A binder for this site on a Streptomycetaceae aromatase/cyclase has to cover exposed aromatic and aliphatic side chains on β-strands while accommodating the charged residues and backbone polar groups around them. Burying nonpolar surface is generally favorable, but polar groups that lose their water need new partners. All structures and binding effects described here were predicted by computation, not measured.

Target sequence: MPSELHESGHEIKISAPAETVYRLLAEADDWPRVFPPSIYVDHLERGEREERIRIWATAGDTVKNWTSHRTLDPEQLRIRFRQEVSTPPVAAMGGAWHIEALPSGETLVRLDHDYRAVDADSLGWLDDVVDRNSPTQLGSLE

Starting minibinder, 67 residues: MSKEELIDLLIEVLVKAEKGGSDEEFEEAFEEIVSKYPDNKRKLKYVAKQYFYARGREWLLPFLESQ

Folding the sequences together gives this model.
């Protein structure tokens, strides 16, 4: 029986322009170079506003992979994502990037996740993975 | 073999070598898979490089450069 839904949010302010941050996040082919948890990304399908990618990334003491459906909204500077096929111990995972230009000239980047584990016993591990990877990925934007 | 299957195979092999704990195990594992799939060497080097970087095994990067 899948676990309860957990949600998390992490954010950072950076000096790069908001459109530059959006481009870095939208160009998934470059993620392994930019975001250390990511090892490889393969585009399964690529459209203007939607894509399916397969991601290999570090998760705790191992490496996991999943297929993610992404919805790209350059007008709102928002990227939504959701795993199409989760691999145990993940039962469901998704979230969104929110990118906002601030009056100061800085950019606020927020990364939200929502997820469930395949059982309650796995949820703690998944919490730890998200809490480690999300800030690490955000920090790579600086 | 598909591109995705080859990447899965390489990652599985590297994870096992990491659990063995020696640099020689990484080197042997990588060399074995390249010998089986020599036409994919460039891709295998790229993925292994990213694996070592992501897993904090950066001292193994010179090995890959020598391949």
């Amino acid at each position: 029986m899948p676990s309860e839904l957990h949600e998390s949010g992490h954010e950072i302010k950076i000096s790069a322009p908001a459109e530059t941050v959006y481009r870095l996040l939208a160009e998934a082919d470059d993620w392994p170079r930019v975001f250390p948890p990511s090892i490889y990304v393969d585009h399964l399908e690529r459209g203007e506003r939607e894509e399916r990618i397969r991601i290999w990334a570090t998760a705790g003491d191992t490496v996991k992979n999943w297929t993610s459906h992404r919805t790209l909204d350059p007008e709102q500077l928002r990227i939504r994502f959701r795993q199409e096929v989760s691999t145990p111990p993940v039962a469901a995972m998704g979230g969104a990037w929110h990118i906002e230009a601030l009056p100061s000239g800085e950019t606020l980047v927020r990364l939200d996740h929502d997820y469930r584990a395949v059982d309650a016993d796995s949820l703690g591990w998944l919490d730890d993975v998200v809490d480690r990877n999300s800030p690490t990925q955000l920090g790579s934007l600086e | 073999m598909s591109k995705e299957e080859l990447i899965d195979l390489l990652i599985e092999v590297l994870v096992k070598a990491e659990k063995g704990g020696s640099d020689e195990e990484f080197e042997e594992a990588f060399e074995e898979i390249v010998s089986k799939y020599p036409d994919n060497k460039r891709k295998l080097k790229y993925v292994a490089k990213q694996y070592f970087y992501a897993r904090g095994r950066e001292w193994l990067l010179p090995f890959l450069e020598s391949q």

The binder met the target with helices 1 and 3. Each candidate was made from, and compared with, the best design up to that point, called the parent sequence.

The first candidate carried Q50M and Y51A in helix 3. Gln50 had hydrogen-bonded to the backbone of target Pro32 and rested against Pro32 and Ile39, while Tyr51 lay against target Ile39 and Val63. Predicted binding was reduced, and the starting design stayed the parent sequence. The candidate could not be placed reliably on the target, so its contacts were unknown. Losing either the amide or the aromatic ring could have been responsible.

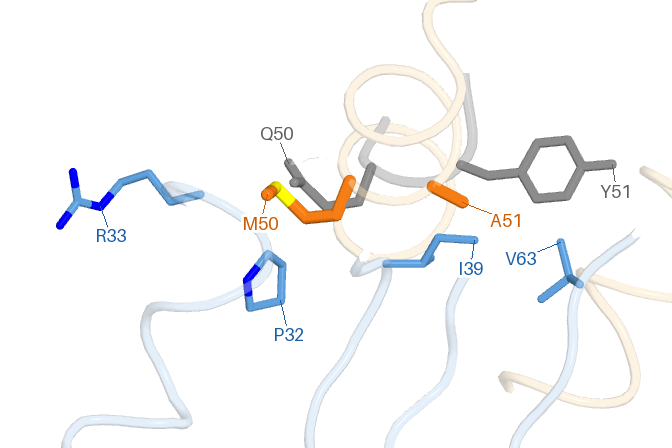
Q50M and Y51A laid onto the parent's pose near target Pro32, Arg33, Ile39 and Val63, with old side chains gray, new ones orange and target residues blue. Each close-up shows one of several predicted models, with close polar atoms joined by dashes; the text follows the consensus of the predictions, so the two can differ.

Next came V15F in helix 1 and K43L in helix 3. Val15 had touched target Val63, and Lys43 had only grazed target Tyr40. The modelled interface improved greatly, and this became the parent sequence. Phe15 spread across target Thr58, Asp61, Thr62 and Val63, whereas Leu43 made no lasting contact. The ring probably helped by covering surface beyond valine's reach, although the mutations were not tested separately.

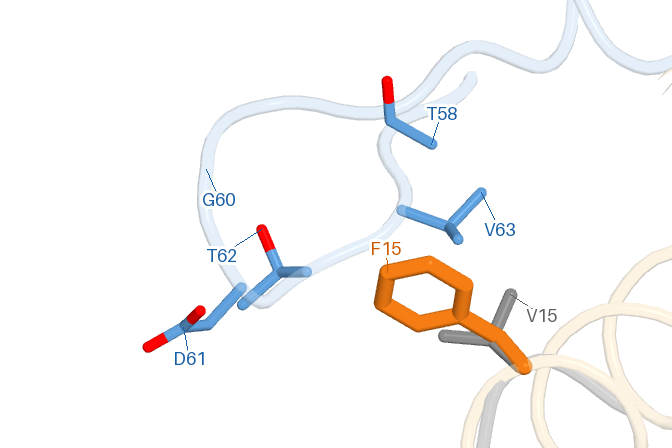
V15F near target Thr58, Asp61, Thr62 and Val63, with the old binder laid onto the new pose.

I7P and D8I changed neighbors in helix 1. Ile7 had sat against target Tyr40 and Trp56, and Asp8 had hydrogen-bonded to target Trp56 and Asn65. The pair was predicted to impair binding severely and was dropped. Pro7 touched the same aromatics and Ile8 touched Trp56, but the hydrogen bonds were gone, as was the salt bridge from binder Lys3 to target Asp42. Proline lacks a backbone NH and may have distorted the helix, while isoleucine offered no polar side chain.

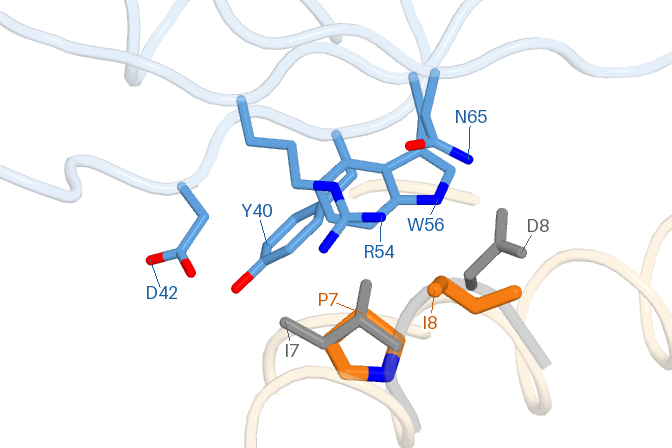
I7P and D8I beside target Tyr40, Asp42, Trp56 and Asn65.

Another helix 1 candidate combined E4K with D8T. Glu4 had touched target Leu44 and Arg54 while lying near the like charge of Asp42, and binder Asp8 had bonded to target Trp56 and Asn65. Predicted binding was improved, and both mutations were carried forward. Thr8 kept the hydrogen bond to Trp56, and Lys4 lay against Arg54, trading one like-charge neighbor for another. The contacts did not clearly explain the gain, though removing negative charge near Asp42 may have contributed.

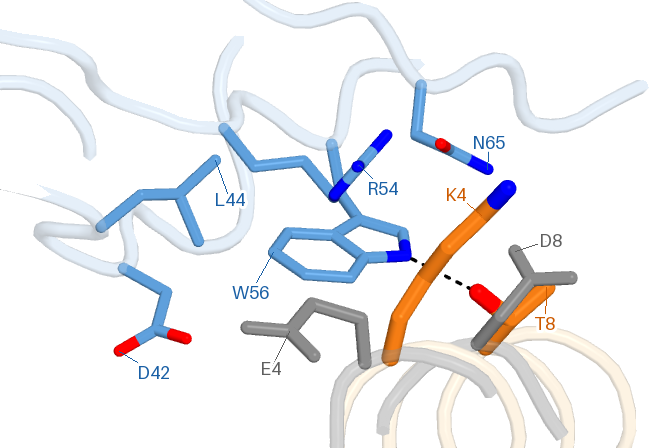
E4K and D8T with target Asp42, Leu44, Arg54, Trp56 and Asn65.

Y46H and Y51F exchanged rings in helix 3, where Tyr46 had leaned on target Tyr40 and Tyr51 on target Ile39. With predicted binding essentially unchanged, the parent sequence was retained. His46 and Phe51 kept the same partners, suggesting that neither tyrosine hydroxyl was essential.

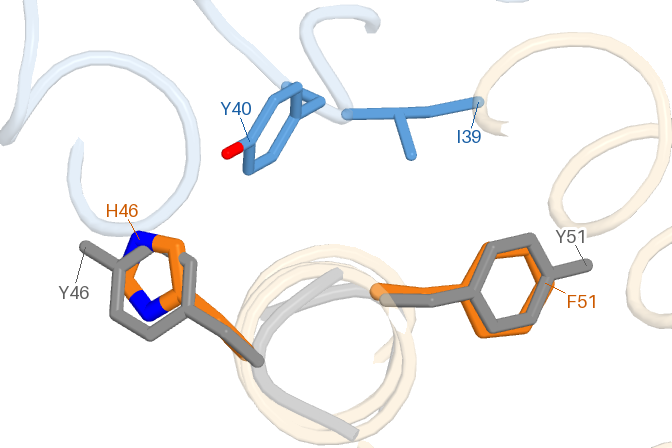
Y46H and Y51F beside target Ile39 and Tyr40.

In helix 1, K3R and T8S replaced the lysine paired with target Asp42 and the threonine bonded to target Trp56. The modelled interaction was about as strong as before, and neither mutation was kept. Arg3 formed the same salt bridge and Ser8 the same hydrogen bond. The positive charge and the hydroxyl seemed to matter more than the exact side chains carrying them.

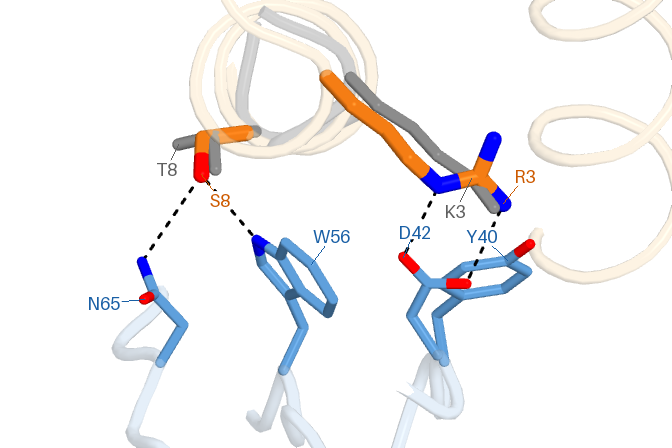
K3R and T8S with target Tyr40, Asp42, Trp56 and Asn65.

F15S was paired with R55N in helix 3. Phe15 had covered target Thr58, Asp61, Thr62 and Val63, while Arg55 by now only brushed target Ile39 and Thr58. The modelled interface deteriorated sharply, and the candidate was set aside. Ser15 scarcely reached Val63, and Asn55 had no stable partner. Binder Lys19 lost its hydrogen bond to the Asp61 backbone and binder Ala54 left Ile39, although binder Tyr53 gained contact with target Arg33. Since Arg55 had made so little contact, the missing ring was the likelier cause.

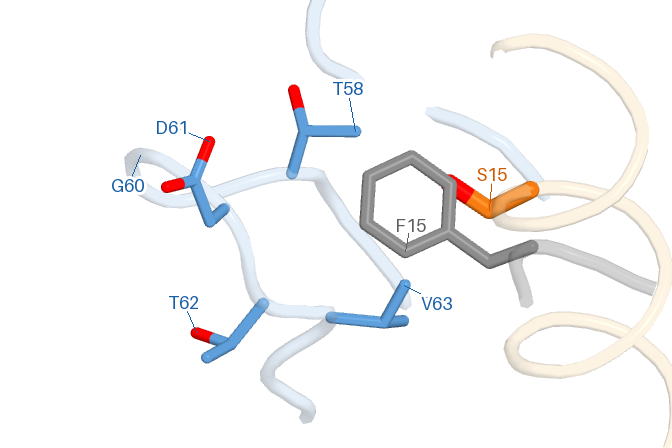
F15S beside target Thr58, Gly60, Asp61, Thr62 and Val63.

The next candidate carried T8F and Y46S, at positions that had hydrogen-bonded to target Trp56 and rested on target Tyr40, respectively. These mutations were expected to hurt binding badly and were discarded. Phe8 lay against target Trp56 and Val63 without the hydrogen bond, Ser46 hardly reached Tyr40, and the binder shifted on the target. A bulky ring at position 8 may have displaced helix 1, but the reduced contact at position 46 could also have mattered.

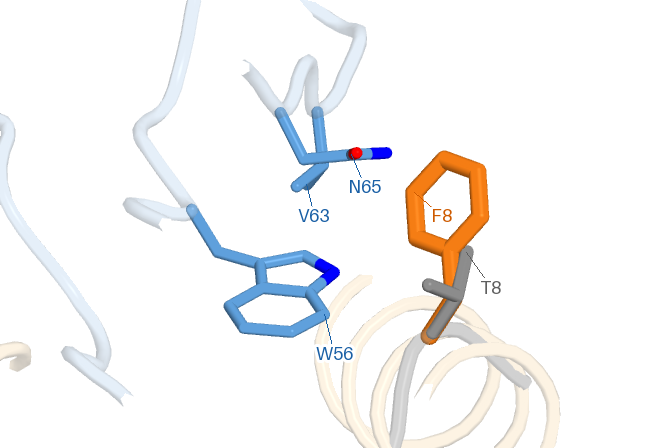
T8F near target Trp56, Val63 and Asn65.

T8H was then combined with V47Y in helix 3. Thr8 had bonded to target Trp56, and Val47 had touched target Tyr40. The modelled interaction got much weaker, so the parent sequence stood. His8 hydrogen-bonded to target Trp56 and Asn65, and Tyr47 to target Asp42. However, the binder moved, breaking its Lys3 salt bridge to Asp42 and taking its Ile7 off Tyr40. The larger side chains apparently made their new bonds at the expense of the existing fit.

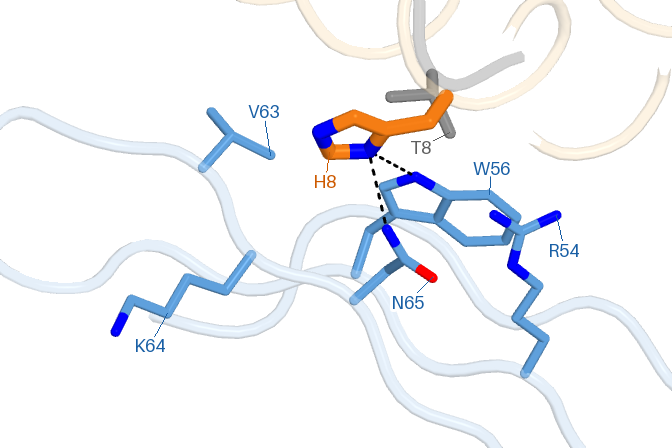
T8H among target Arg54, Trp56, Val63, Lys64 and Asn65.

Y46R and Q50S altered helix 3 residues that had both rested against target Tyr40. This candidate was predicted to improve binding and became the parent sequence. Arg46 hydrogen-bonded to Tyr40, and Ser50 bonded to the backbone of target Ile39 while still touching Tyr40. Binder Tyr53 also met target Arg33, as binder Ala54 left Ile39. The new hydrogen bonds plausibly seated helix 3 better, though neither mutation could be credited alone.

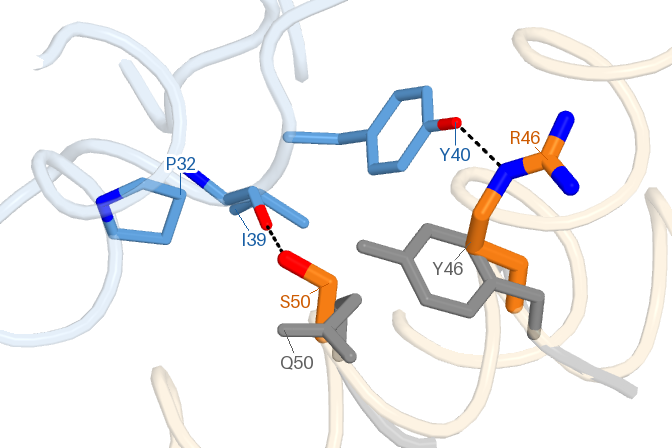
Y46R and Q50S with target Pro32, Ile39 and Tyr40.

K3R and K19S lay at opposite ends of helix 1. Lys3 had paired with target Asp42, and Lys19 had hydrogen-bonded to the backbone of target Asp61. Predicted binding stayed about level, and the candidate was not adopted. Arg3 preserved the salt bridge, while Ser19 made no persistent contact. The Lys19 bond therefore appeared to be worth little, as is common for flexible side chains competing with water.

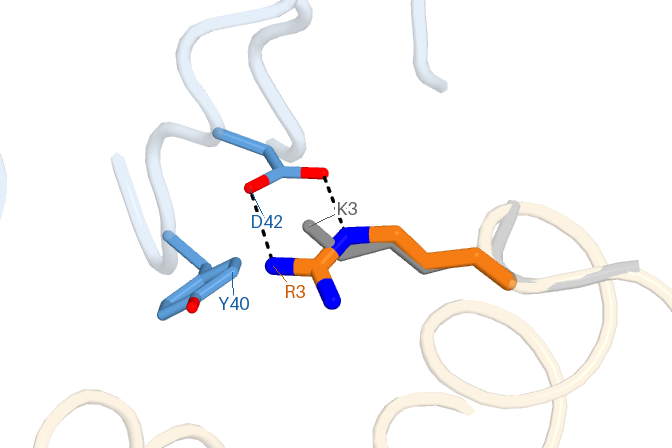
K3R beside target Tyr40 and Asp42.

In the same helix, I7L and K19H changed the isoleucine lying on target Tyr40 and Trp56 and the lysine bonded to target Asp61. The modelled interface neither improved nor deteriorated appreciably, leaving the parent sequence in place. Leu7 touched both aromatics, His19 had no regular partner, and binder Thr8 gained a hydrogen bond to target Asn65. Unlike proline, leucine presumably supplied the nonpolar contact while supporting the helix.

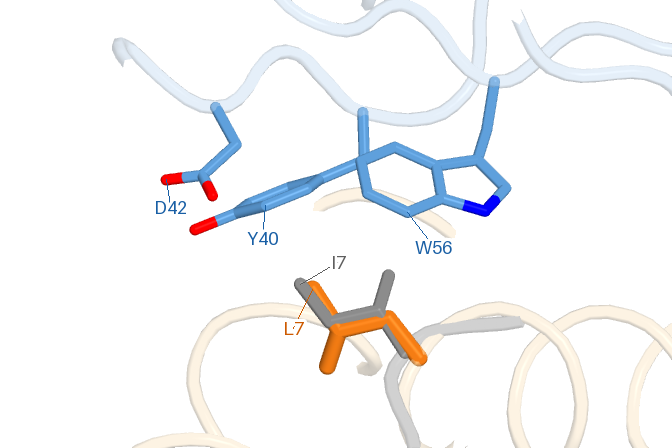
I7L near target Tyr40, Asp42 and Trp56.

K19L came with A54K in helix 3. Lys19 had bonded to the target's Asp61 backbone, and Ala54 had sat against target Pro32. Predicted binding was greatly reduced, and both mutations were rejected. Leu19 touched Asp61, while Lys54 contacted target Asp29, Pro32 and Arg33 and made a backbone-to-backbone hydrogen bond with Arg33. The binder lost its Arg46 and Ser50 hydrogen bonds and its Tyr53 contact. Because other replacements of Lys19 had been tolerated, a reasonable inference was that a long, positive side chain beside Arg33 had unsettled helix 3.

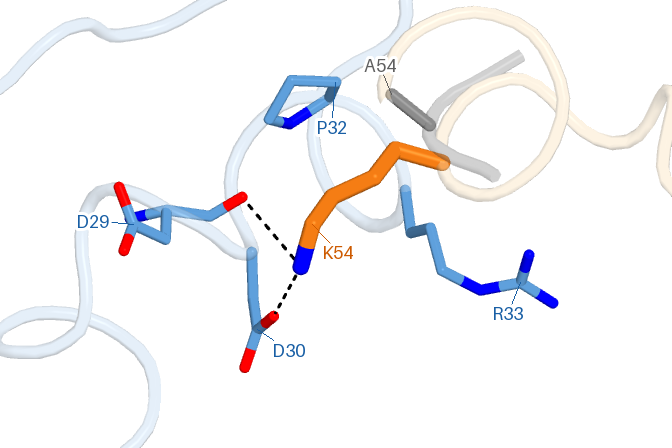
A54K near target Asp29, Asp30, Pro32 and Arg33, with the old binder laid onto the new pose.

K3R was also tried with F15Y. Lys3 had formed the salt bridge to target Asp42, and Phe15 had spanned target Thr58, Asp61, Thr62 and Val63. The pair was expected neither to help nor to hurt, and was not carried forward. Arg3 and Tyr15 kept those contacts, and Tyr15 added a hydrogen bond to the backbone of target Gly60. Extra contacts with target Ile39 and Val63 appeared elsewhere. The new bond may only have repaid the cost of stripping water from the hydroxyl.

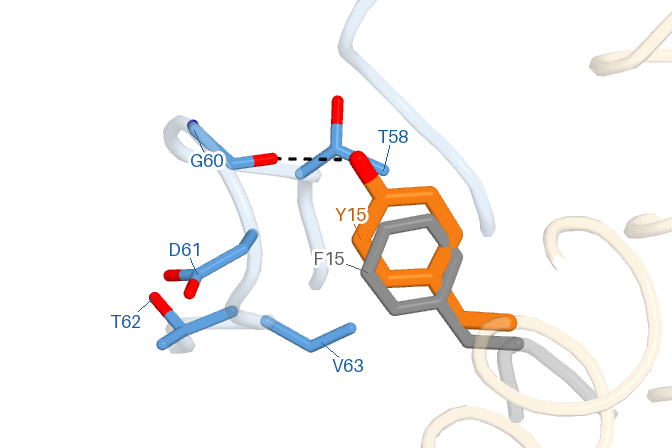
F15Y with target Thr58, Gly60, Asp61, Thr62 and Val63.

Another candidate joined F15Y, on that same patch around target Val63, to E24R in helix 2, where Glu24 had made no consistent target contact. Predicted binding was again about the same, and the parent sequence remained. Tyr15 reproduced its packing and its bond to target Gly60, and Arg24 stayed out of the interface. This supported the idea that the ring did the useful work.

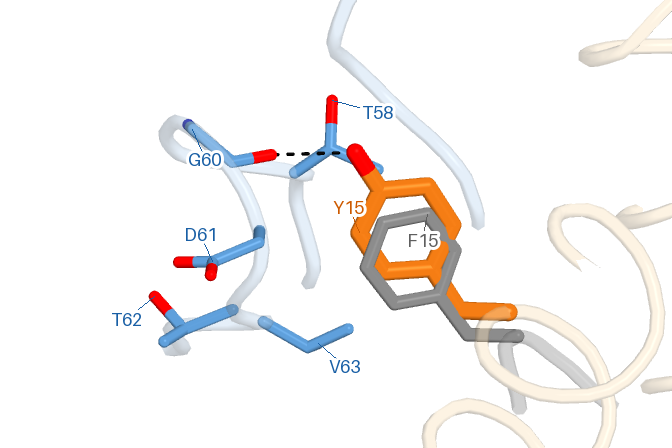
F15Y beside target Thr58 and Gly60 through Val63.

E25K in helix 2 and D39S in a binder loop replaced acidic residues that had no stable contact with the target. The modelled interaction hardly changed, and neither was adopted. Lys25 and Ser39 likewise found no partner, so charge at these positions seemed to matter little.

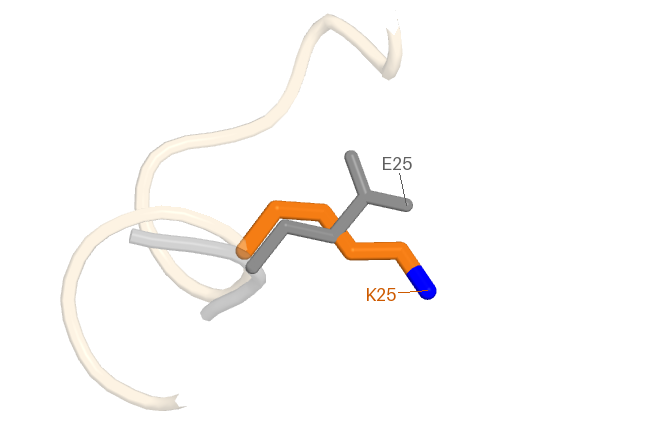
E25K, with no target residue close enough to be drawn.

The best design overall was the parent sequence carrying E4K, D8T, V15F, K43L, Y46R and Q50S. Its predicted binding was much improved over the start, and its interface was modelled with confidence.

Final sequence: MSKKELITLLIEVLFKAEKGGSDEEFEEAFEEIVSKYPDNKRLLKRVAKSYFYARGREWLLPFLESQ

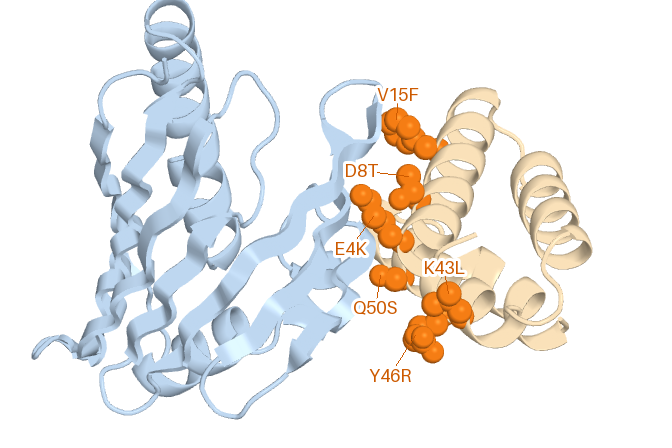
The final complex, with the target pale blue, the binder pale orange and side chains that differ from the start as orange spheres.

Taken together, the predictions favored a nonpolar face on helix 1, with isoleucine or leucine at position 7 against target Tyr40 and Trp56, and phenylalanine or tyrosine at 15 over target Thr58 and Asp61 through Val63. Binder Ile11, never varied, lay between them on target Ile39, Trp56 and Val63. Alongside this face, the favored designs had lysine or arginine at 3 for target Asp42, threonine or serine at 8 for target Trp56, and lysine in place of glutamate at 4.

On helix 3, the predictions favored Arg46 and Ser50 together, bonding to target Tyr40 and the Ile39 backbone, with an aromatic ring at 51 and compact residues at 47 and 54. Binder positions 19, 24, 25 and 39 appeared tolerant. Since mutations always came in pairs, the cautions were inferences: avoid proline at 7, bulky side chains at 8, 47 or 54, and loss of the rings at 15 or 51. Added contacts were not predicted to help when they displaced the ones already holding the helices in position.